The target is the probable glycine cleavage system H protein from Thermoplasma acidophilum.

Target sequence: MIMTEVPEGLNYTKTHEWYRKDGNTATIGITDYAQSQMTDIVYVDLPKVGDKKKAGDVLLTIESVKSAEDVYSPITGTVTAVNEEVAKHPESINKDPYGSWLVKMAIESEGEHLSASEYRKLIQ

Starting minibinder sequence: VDLQELRKASDGYARASRLLPRFVKRYKEVKARYERVKGVDGEEARELEEELEPIAAIIRQYIAKIEMIGRRMRELL

Backbone model:
């Protein structure tokens, strides 16, 4: 039986991204629900540091054994870091989606987002 | 011309064009492994054959995506 984790204190999106704000920086990844639906992740196509995105733009693409899915930016802003360790070991996302952040962004503005409670209702 | 929508479509086209060869390379690698074991190890051959279909589906999906994005960019101009 798969138990989907939705930690408190994070922001969520309807397209299954999570992010945490630390000052003017957002740390972004995909949810436990998203990784479970994708199954084994084999590759991530990370953006470049310096890339500018609007909320709702495609931020990156994840390839699994089953599919290739776009990950959408929850933030309007600029990419300030990408997680090269996750790129080397993409299966880390399946093992620990909330520890396996993908991108950090300097925040200009936030798009639509959900609390953990709202996100749990979405994925029921 | 809606330049924001054109930029988004162009970015999507570039991304799909970059990823499609990766999916094709993965397909070719699994197919080569299958060819080496078919007629030798039937169980392994079946497992490899099952791995091919999801990759083929991704390839077909991305071909269709590239075609759709191309049509959309023409419509925006």
């Amino acid at each position: 039986m798969i138990m989907t984790e939705v930690p408190e204190g994070l922001n969520y999106t309807k397209t299954h991204e999570w992010y945490r704000k630390d000052g003017n920086t957002a740390t972004i990844g995909i949810t436990d629900y998203a990784q479970s639906q994708m199954t084994d992740i084999v590759y991530v196509d990370l953006p470049k540091v310096g890339d500018k995105k609007k909320a709702g733009d495609v931020l990156l693409t994840i390839e699994s054994v089953k599919s290739a899915e776009d990950v959408y930016s929850p933030i309007t802003g600029t990419v300030t870091a990408v997680n090269e360790e996750v790129a080397k070991h993409p299966e880390s996302i399946n093992k620990d989606p909330y520890g396996s952040w993908l991108v950090k962004m300097a925040i200009e503005s936030e798009g639509e987002h959900l609390s953990a409670s709202e996100y749990r209702k979405l994925i029921q | 011309v809606d330049l924001q929508e054109l930029r988004k479509a162009s970015d999507g086209y570039a991304r799909a064009s970059r990823l499609l060869p990766r999916f094709v390379k993965r397909y070719k690698e699994v197919k080569a492994r299958y060819e080496r074991v078919k007629g030798v190890d039937g169980e392994e051959a079946r497992e490899l054959e099952e791995e091919l279909e999801p990759i083929a589906a991704i390839i077909r999906q991305y071909i269709a995506k590239i075609e759709m994005i191309g049509r959309r960019m023409r419509e925006l101009l």

All structures and binding changes here come from a computer model's assessment of each variant's interface, not from measurement.

Step 1 is P54Y, in the binder's second helix, where Pro54 only grazes the target's loop residues Val65 and Lys66. The variant ranks far worse than the start and is dropped. The model cannot place it reliably on the target, perhaps because a large aromatic ring does not fit where the compact proline meets the loop.

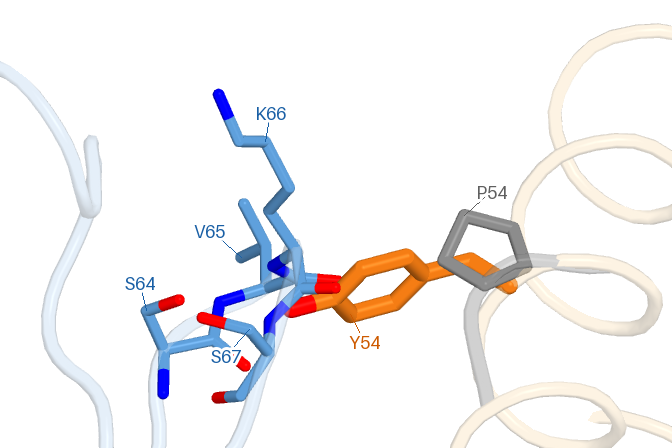
P54Y laid onto the earlier pose, with the old side chain gray, the new one orange and target residues Ser64, Val65, Lys66 and Ser67 blue. In every panel, a dashed line is a polar contact in that particular model; some don't hold up in repeat predictions, and the text doesn't count them.

Step 2 tries Q61K in the same helix, where Gln61 has no lasting contact with the target. Predicted binding is much weaker, so the start remains the best design so far. The lysine adds a positive charge, but with no dependable model of this complex, the contacts cannot explain the loss.

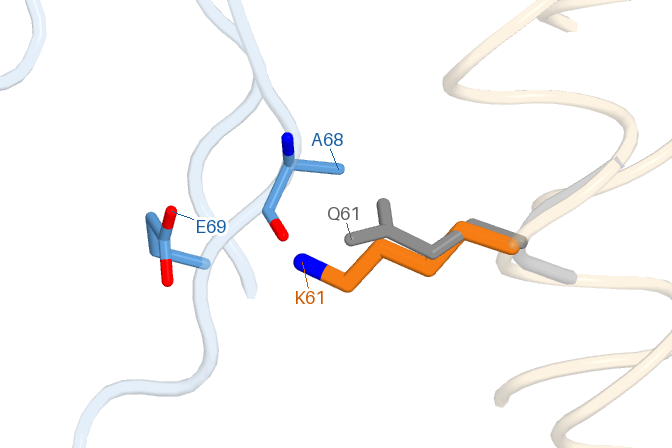
Q61K laid onto the earlier pose, near target residues Ala68 and Glu69.

Step 3, P21A, replaces a proline in the binder's first helix that makes no consistent target contact. Computed binding goes down sharply, and Pro21 stays. The variant's position on the target is uncertain. Alanine usually suits a helix better, but this proline may set a bend that orients the neighbouring interface residues.

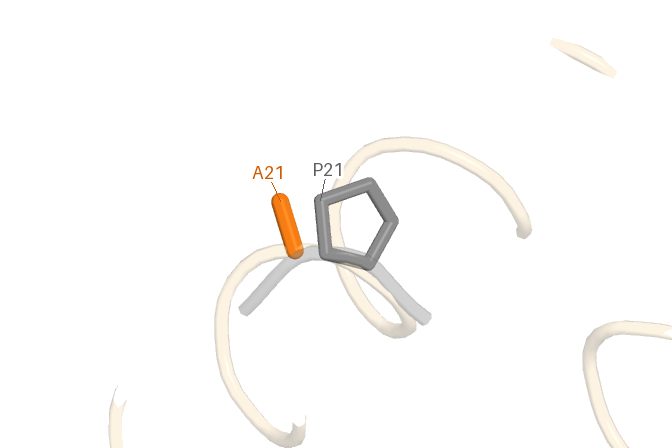
P21A, with no target residue close enough to be drawn.

Step 4 is R15W. In the first helix, Arg15 rests against the target's Val58, close to the like charge of its Lys53. The variant ranks far worse and is set aside. No reliable bound arrangement emerges, which suggests that any relief from repulsion is outweighed by exchanging a flexible, charged side chain for a rigid, bulky ring.

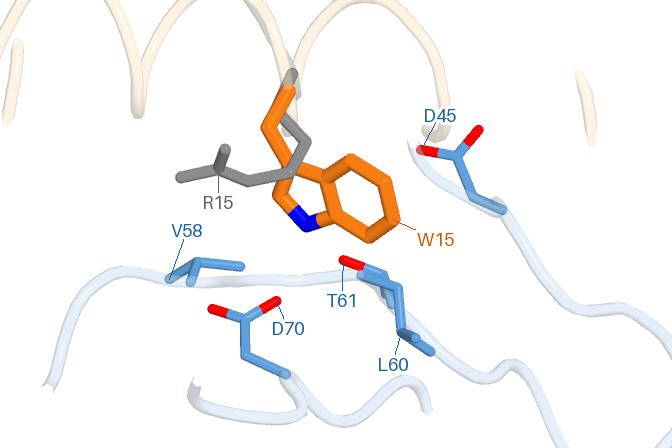
R15W laid onto the earlier pose, among target residues Asp45, Val58, Leu60, Thr61 and Asp70.

Step 5 makes Q4D near the beginning of the first helix, where Gln4 just brushes the target's Lys54. Predicted binding is stronger, and this becomes the best design so far. Asp4 lies against Lys54 and forms a salt bridge with it. The gain probably comes from turning a marginal, neutral contact into a pair of opposite charges.

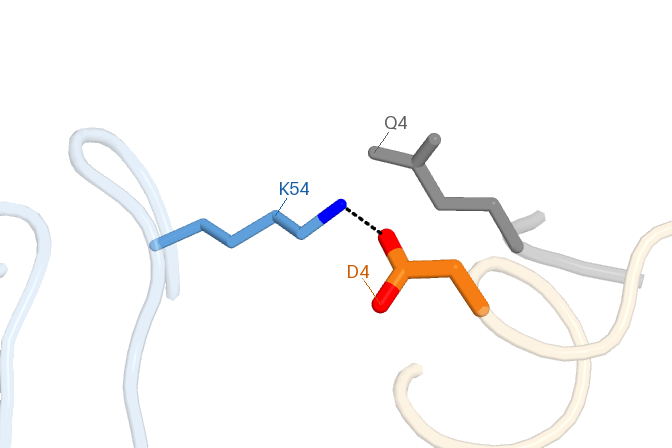
Q4D beside the target's Lys54.

Step 6 is F23Q, at a first-helix position where the phenylalanine ring lies against the target's strand residues Glu63 and Ala68. Computed binding goes up, and the design carried forward is Q4D+F23Q. Gln23 hydrogen-bonds to Glu63, and its neighbours rearrange. The binder's Tyr62 also bonds to Glu63, its Gln61 bonds to the backbone of Ala68, and its Ile58 meets the target's Lys66. Meanwhile, the binder's Arg26 loses its packing and salt bridge with Glu63 and its hydrogen bond to the target's Val65 backbone. The carboxylate of Glu63 seems better served by a hydrogen-bond donor than by a nonpolar ring.

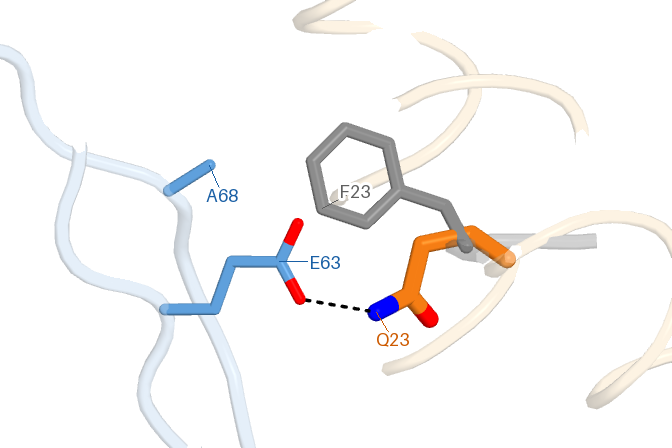
F23Q with target residues Glu63 and Ala68.

Step 7 tries A57W in the second helix, where Ala57 makes only glancing contact with the target's Lys66. Against the best design so far it ranks far worse, so alanine is retained. The model finds no convincing way to dock the variant, possibly because tryptophan crowds the target's loop.

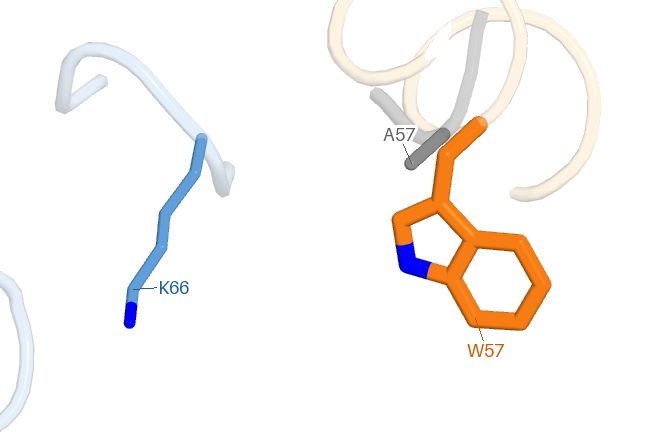
A57W laid onto the earlier pose, beside the target's Lys66.

Step 8 is R26P, at a first-helix arginine that now only skims the target's Val65. Predicted binding is far weaker, and the mutation is discarded. The bound arrangement becomes uncertain. With so little direct contact to lose, the likely cause lies in the backbone: proline lacks the amide hydrogen that a helix uses for hydrogen bonding, and a new one can distort it.

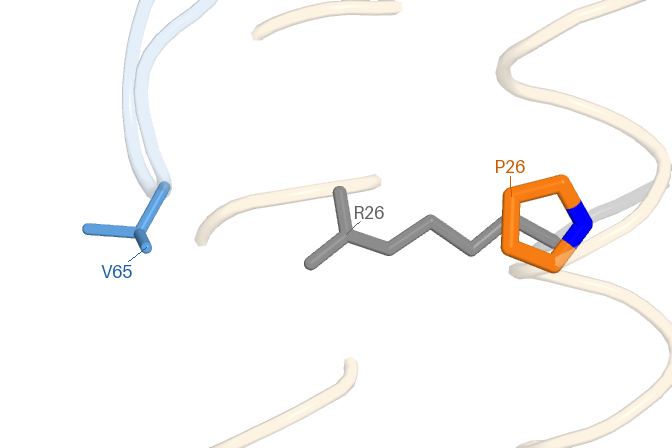
R26P laid onto the earlier pose, near the target's Val65.

Step 9, R18H, changes a first-helix arginine that forms a salt bridge with Asp45 on a target strand. The variant ranks worse and is not kept. His18 hardly reaches Asp45. Histidine is shorter and mostly uncharged at neutral pH, so it is probably a poor substitute in this ion pair.

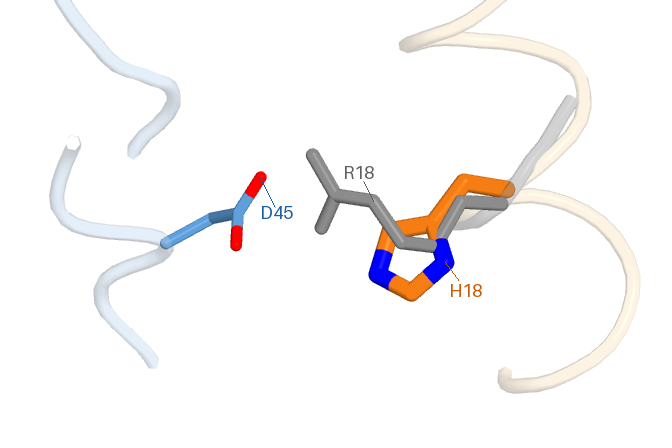
R18H beside the target's Asp45.

Step 10 applies Q61K to the Q4D+F23Q design, in which Gln61 hydrogen-bonds to the backbone of the target's Ala68. Computed binding goes up, making Q4D+F23Q+Q61K the best design so far. Lys61 keeps that bond and adds a salt bridge to the target's Glu69. Elsewhere, binder Leu19 gains contact with target Tyr43, and binder Arg26 regains its bond to the Val65 backbone. The same mutation ranks far worse in step 2, so its effect depends on context. Plausibly, the rearrangement that accompanies F23Q brings position 61 to where a lysine can find a partner.

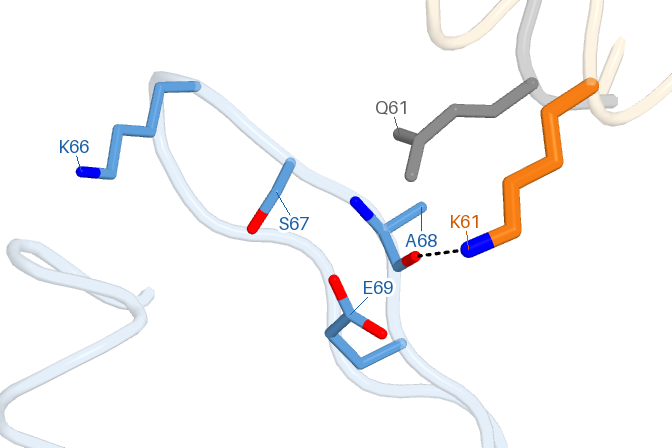
Q61K with target residues Lys66, Ser67, Ala68 and Glu69.

Step 11 is I58N, in the second helix, where Ile58 sits against the target's Ser67 and Ala68. Predicted binding is weaker, and isoleucine stays. Asn58 touches Ala68 and hydrogen-bonds to its backbone, but the binder loses the Lys61 salt bridge, the Arg26 backbone bond and the packing of Tyr62 against Ala68. One new hydrogen bond apparently does not repay the loss of a nonpolar fit that supports nearby contacts.

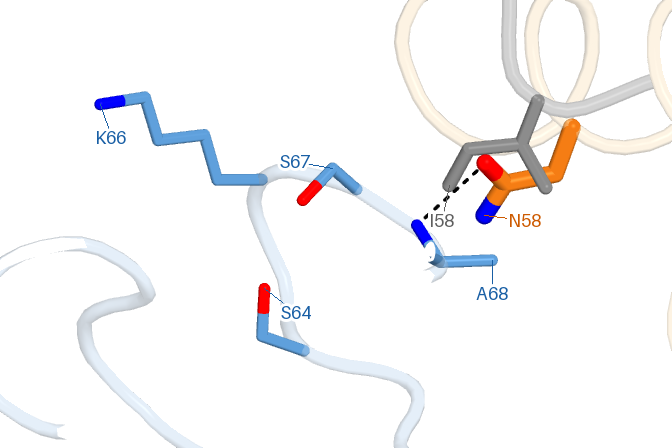
I58N with target residues Ser64, Lys66, Ser67 and Ala68.

Step 12, Q23F, returns phenylalanine to the position where Gln23 hydrogen-bonds to the target's Glu63. This ranks worse, so glutamine is kept. Phe23 again lies against Glu63 and Ala68, while the binder's Arg26 recovers its packing and salt bridge with Glu63 and bonds to the backbone of the target's Ser64. However, Glu63 loses its hydrogen bonds from binder positions 23 and 62. As in step 6, that pair of donors appears to be the preferred arrangement.

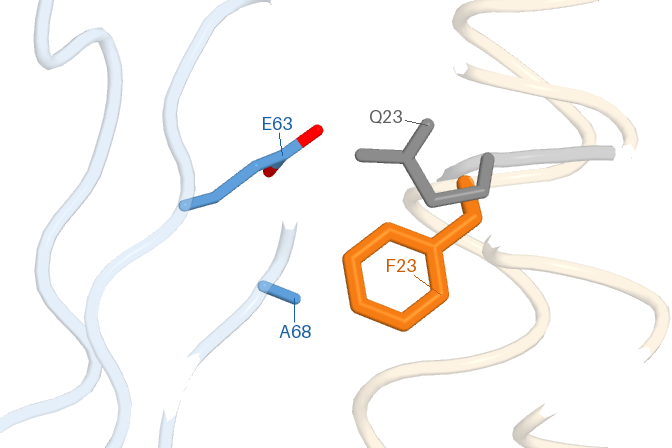
Q23F with target residues Glu63 and Ala68.

Step 13 tries R15N. Still near the target's Lys53, Arg15 now lies across target residues Val58 and Leu60 and holds Asp45 by both a salt bridge and a backbone hydrogen bond. Computed binding goes down steeply, and the mutation is rejected. Asn15 merely grazes Val58, and the binder's Leu19 loses contact with the target's Tyr43. Together with R15W, this suggests that the site needs arginine's combination of reach, flexibility and charge.

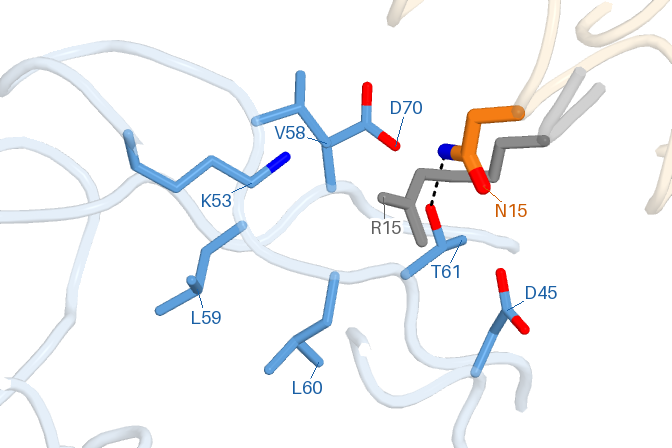
R15N among target residues including Asp45, Lys53, Val58 and Leu60.

Step 14 is I58Y, replacing the isoleucine that contacts the target's Ser67 and Ala68. The variant ranks far below the best design so far, which stands. The model gives it no trustworthy placement. Tyrosine is probably too large for a position so close to the target's backbone.

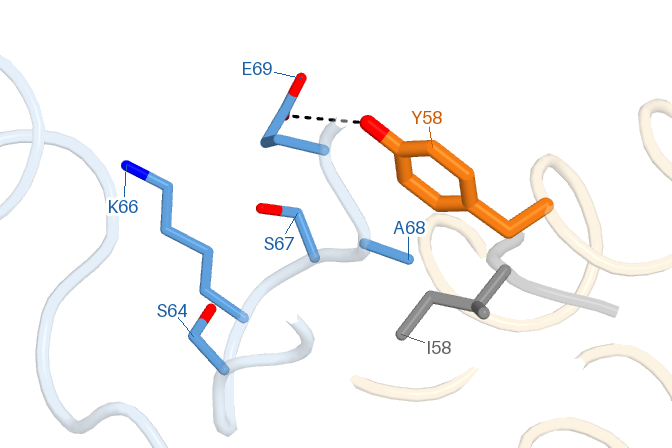
I58Y laid onto the earlier pose, near target residues Ser64, Lys66, Ser67, Ala68 and Glu69.

Step 15 makes I58H at the same contact with the target's Ser67 and Ala68. Predicted binding is much weaker, and Ile58 is retained. Again the complex cannot be modelled with confidence. Asparagine, tyrosine and histidine all add polarity and alter the shape, and the two rings fare worst, so a branched aliphatic side chain seems the better match.

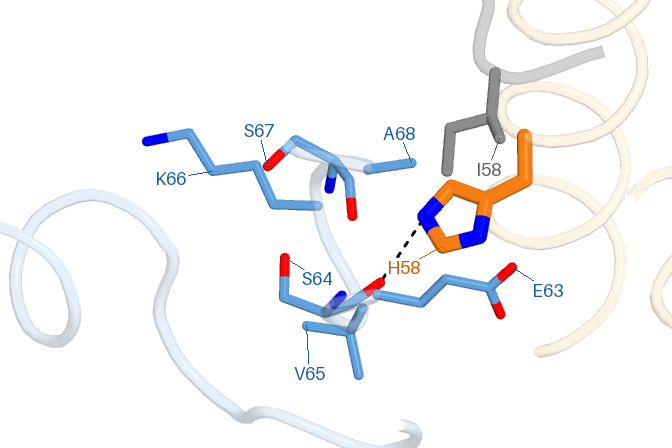
I58H laid onto the earlier pose, beside target residues Glu63 through Ala68.

Step 16 is R22K, in the first helix, where Arg22 leans on the target's Tyr43 and forms a salt bridge with its Glu63. The variant ranks far worse, so arginine stays. Lys22 makes both of the same contacts, which leaves the drop unexplained. Arginine's flat guanidinium group may suit the ring and the carboxylate better than lysine's amine does.

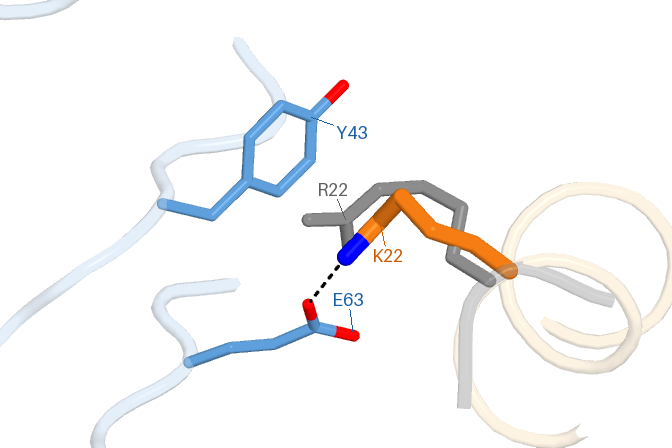
R22K with target residues Tyr43 and Glu63.

Step 17 tries R18G, at the binder arginine paired with the target's Asp45. Computed binding goes down by a wide margin, and the mutation is dropped. Gly18 has no persistent contact with the target. Like histidine, it gives up the salt bridge, and its larger penalty may reflect the complete loss of a side chain and glycine's tendency to loosen helices.

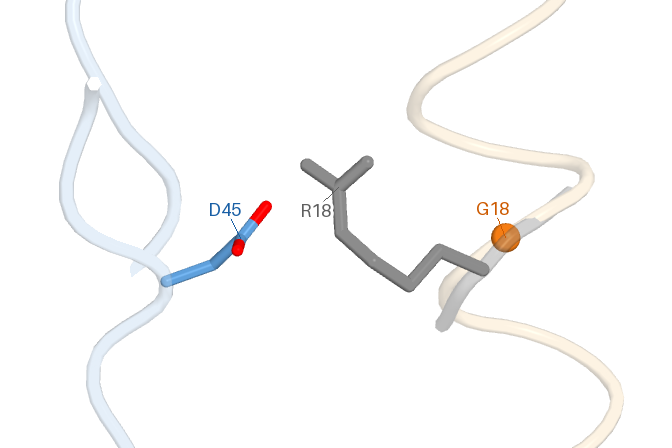
R18G beside the target's Asp45.

The best design overall is Q4D+F23Q+Q61K, which ranks far better than the start and has a confidently predicted interface.

Final sequence: VDLDELRKASDGYARASRLLPRQVKRYKEVKARYERVKGVDGEEARELEEELEPIAAIIRKYIAKIEMIGRRMRELL

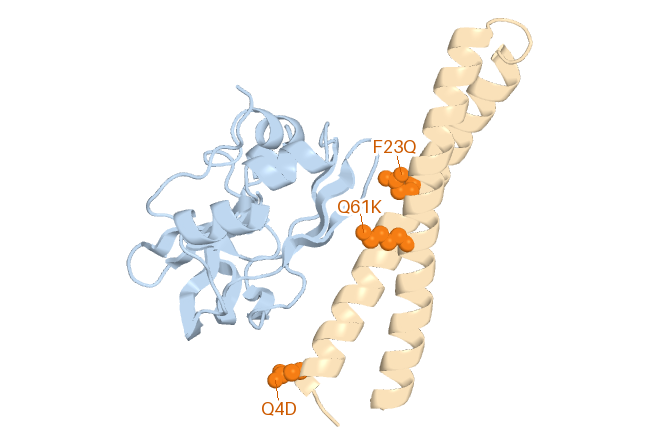
The whole final complex, with the target pale blue, the binder pale orange and the side chains of Q4D+F23Q+Q61K as orange spheres.

Against this target, the predictions favor a binder that meets the acidic strand residues with long, positive side chains. On the first helix, Arg15 and Arg18 pair with the target's Asp45, and Arg22 with its Glu63. Every replacement tried at these positions ranks worse, even lysine at 22. On the second helix, Lys65 pairs with the target's Asp70 and Lys61 with its Glu69, although Lys61 helps only in the design that already carries Q4D+F23Q. The target's Lys54 and Lys53 take acidic partners, the binder's Asp4 and Asp11.

Around these charges, the predictions favor hydrogen-bond donors facing the target's Glu63, supplied by the binder's Gln23 and Tyr62. Aliphatic side chains provide packing, with binder Ile58 against target Ser67 and Ala68, and binder Leu19 against target Tyr43, Asp45 and Thr61. The roles of binder positions 11, 19, 62 and 65 rest on modelled contacts alone, since no step varies them.

The changes to avoid, by these predictions, are bulky rings at binder positions 15, 54, 57 and 58, phenylalanine at 23, a polar side chain at 58, and shorter substitutes for the salt-bridging arginines. The first helix also fares best with its backbone left alone, keeping Pro21 and taking no new proline at 26.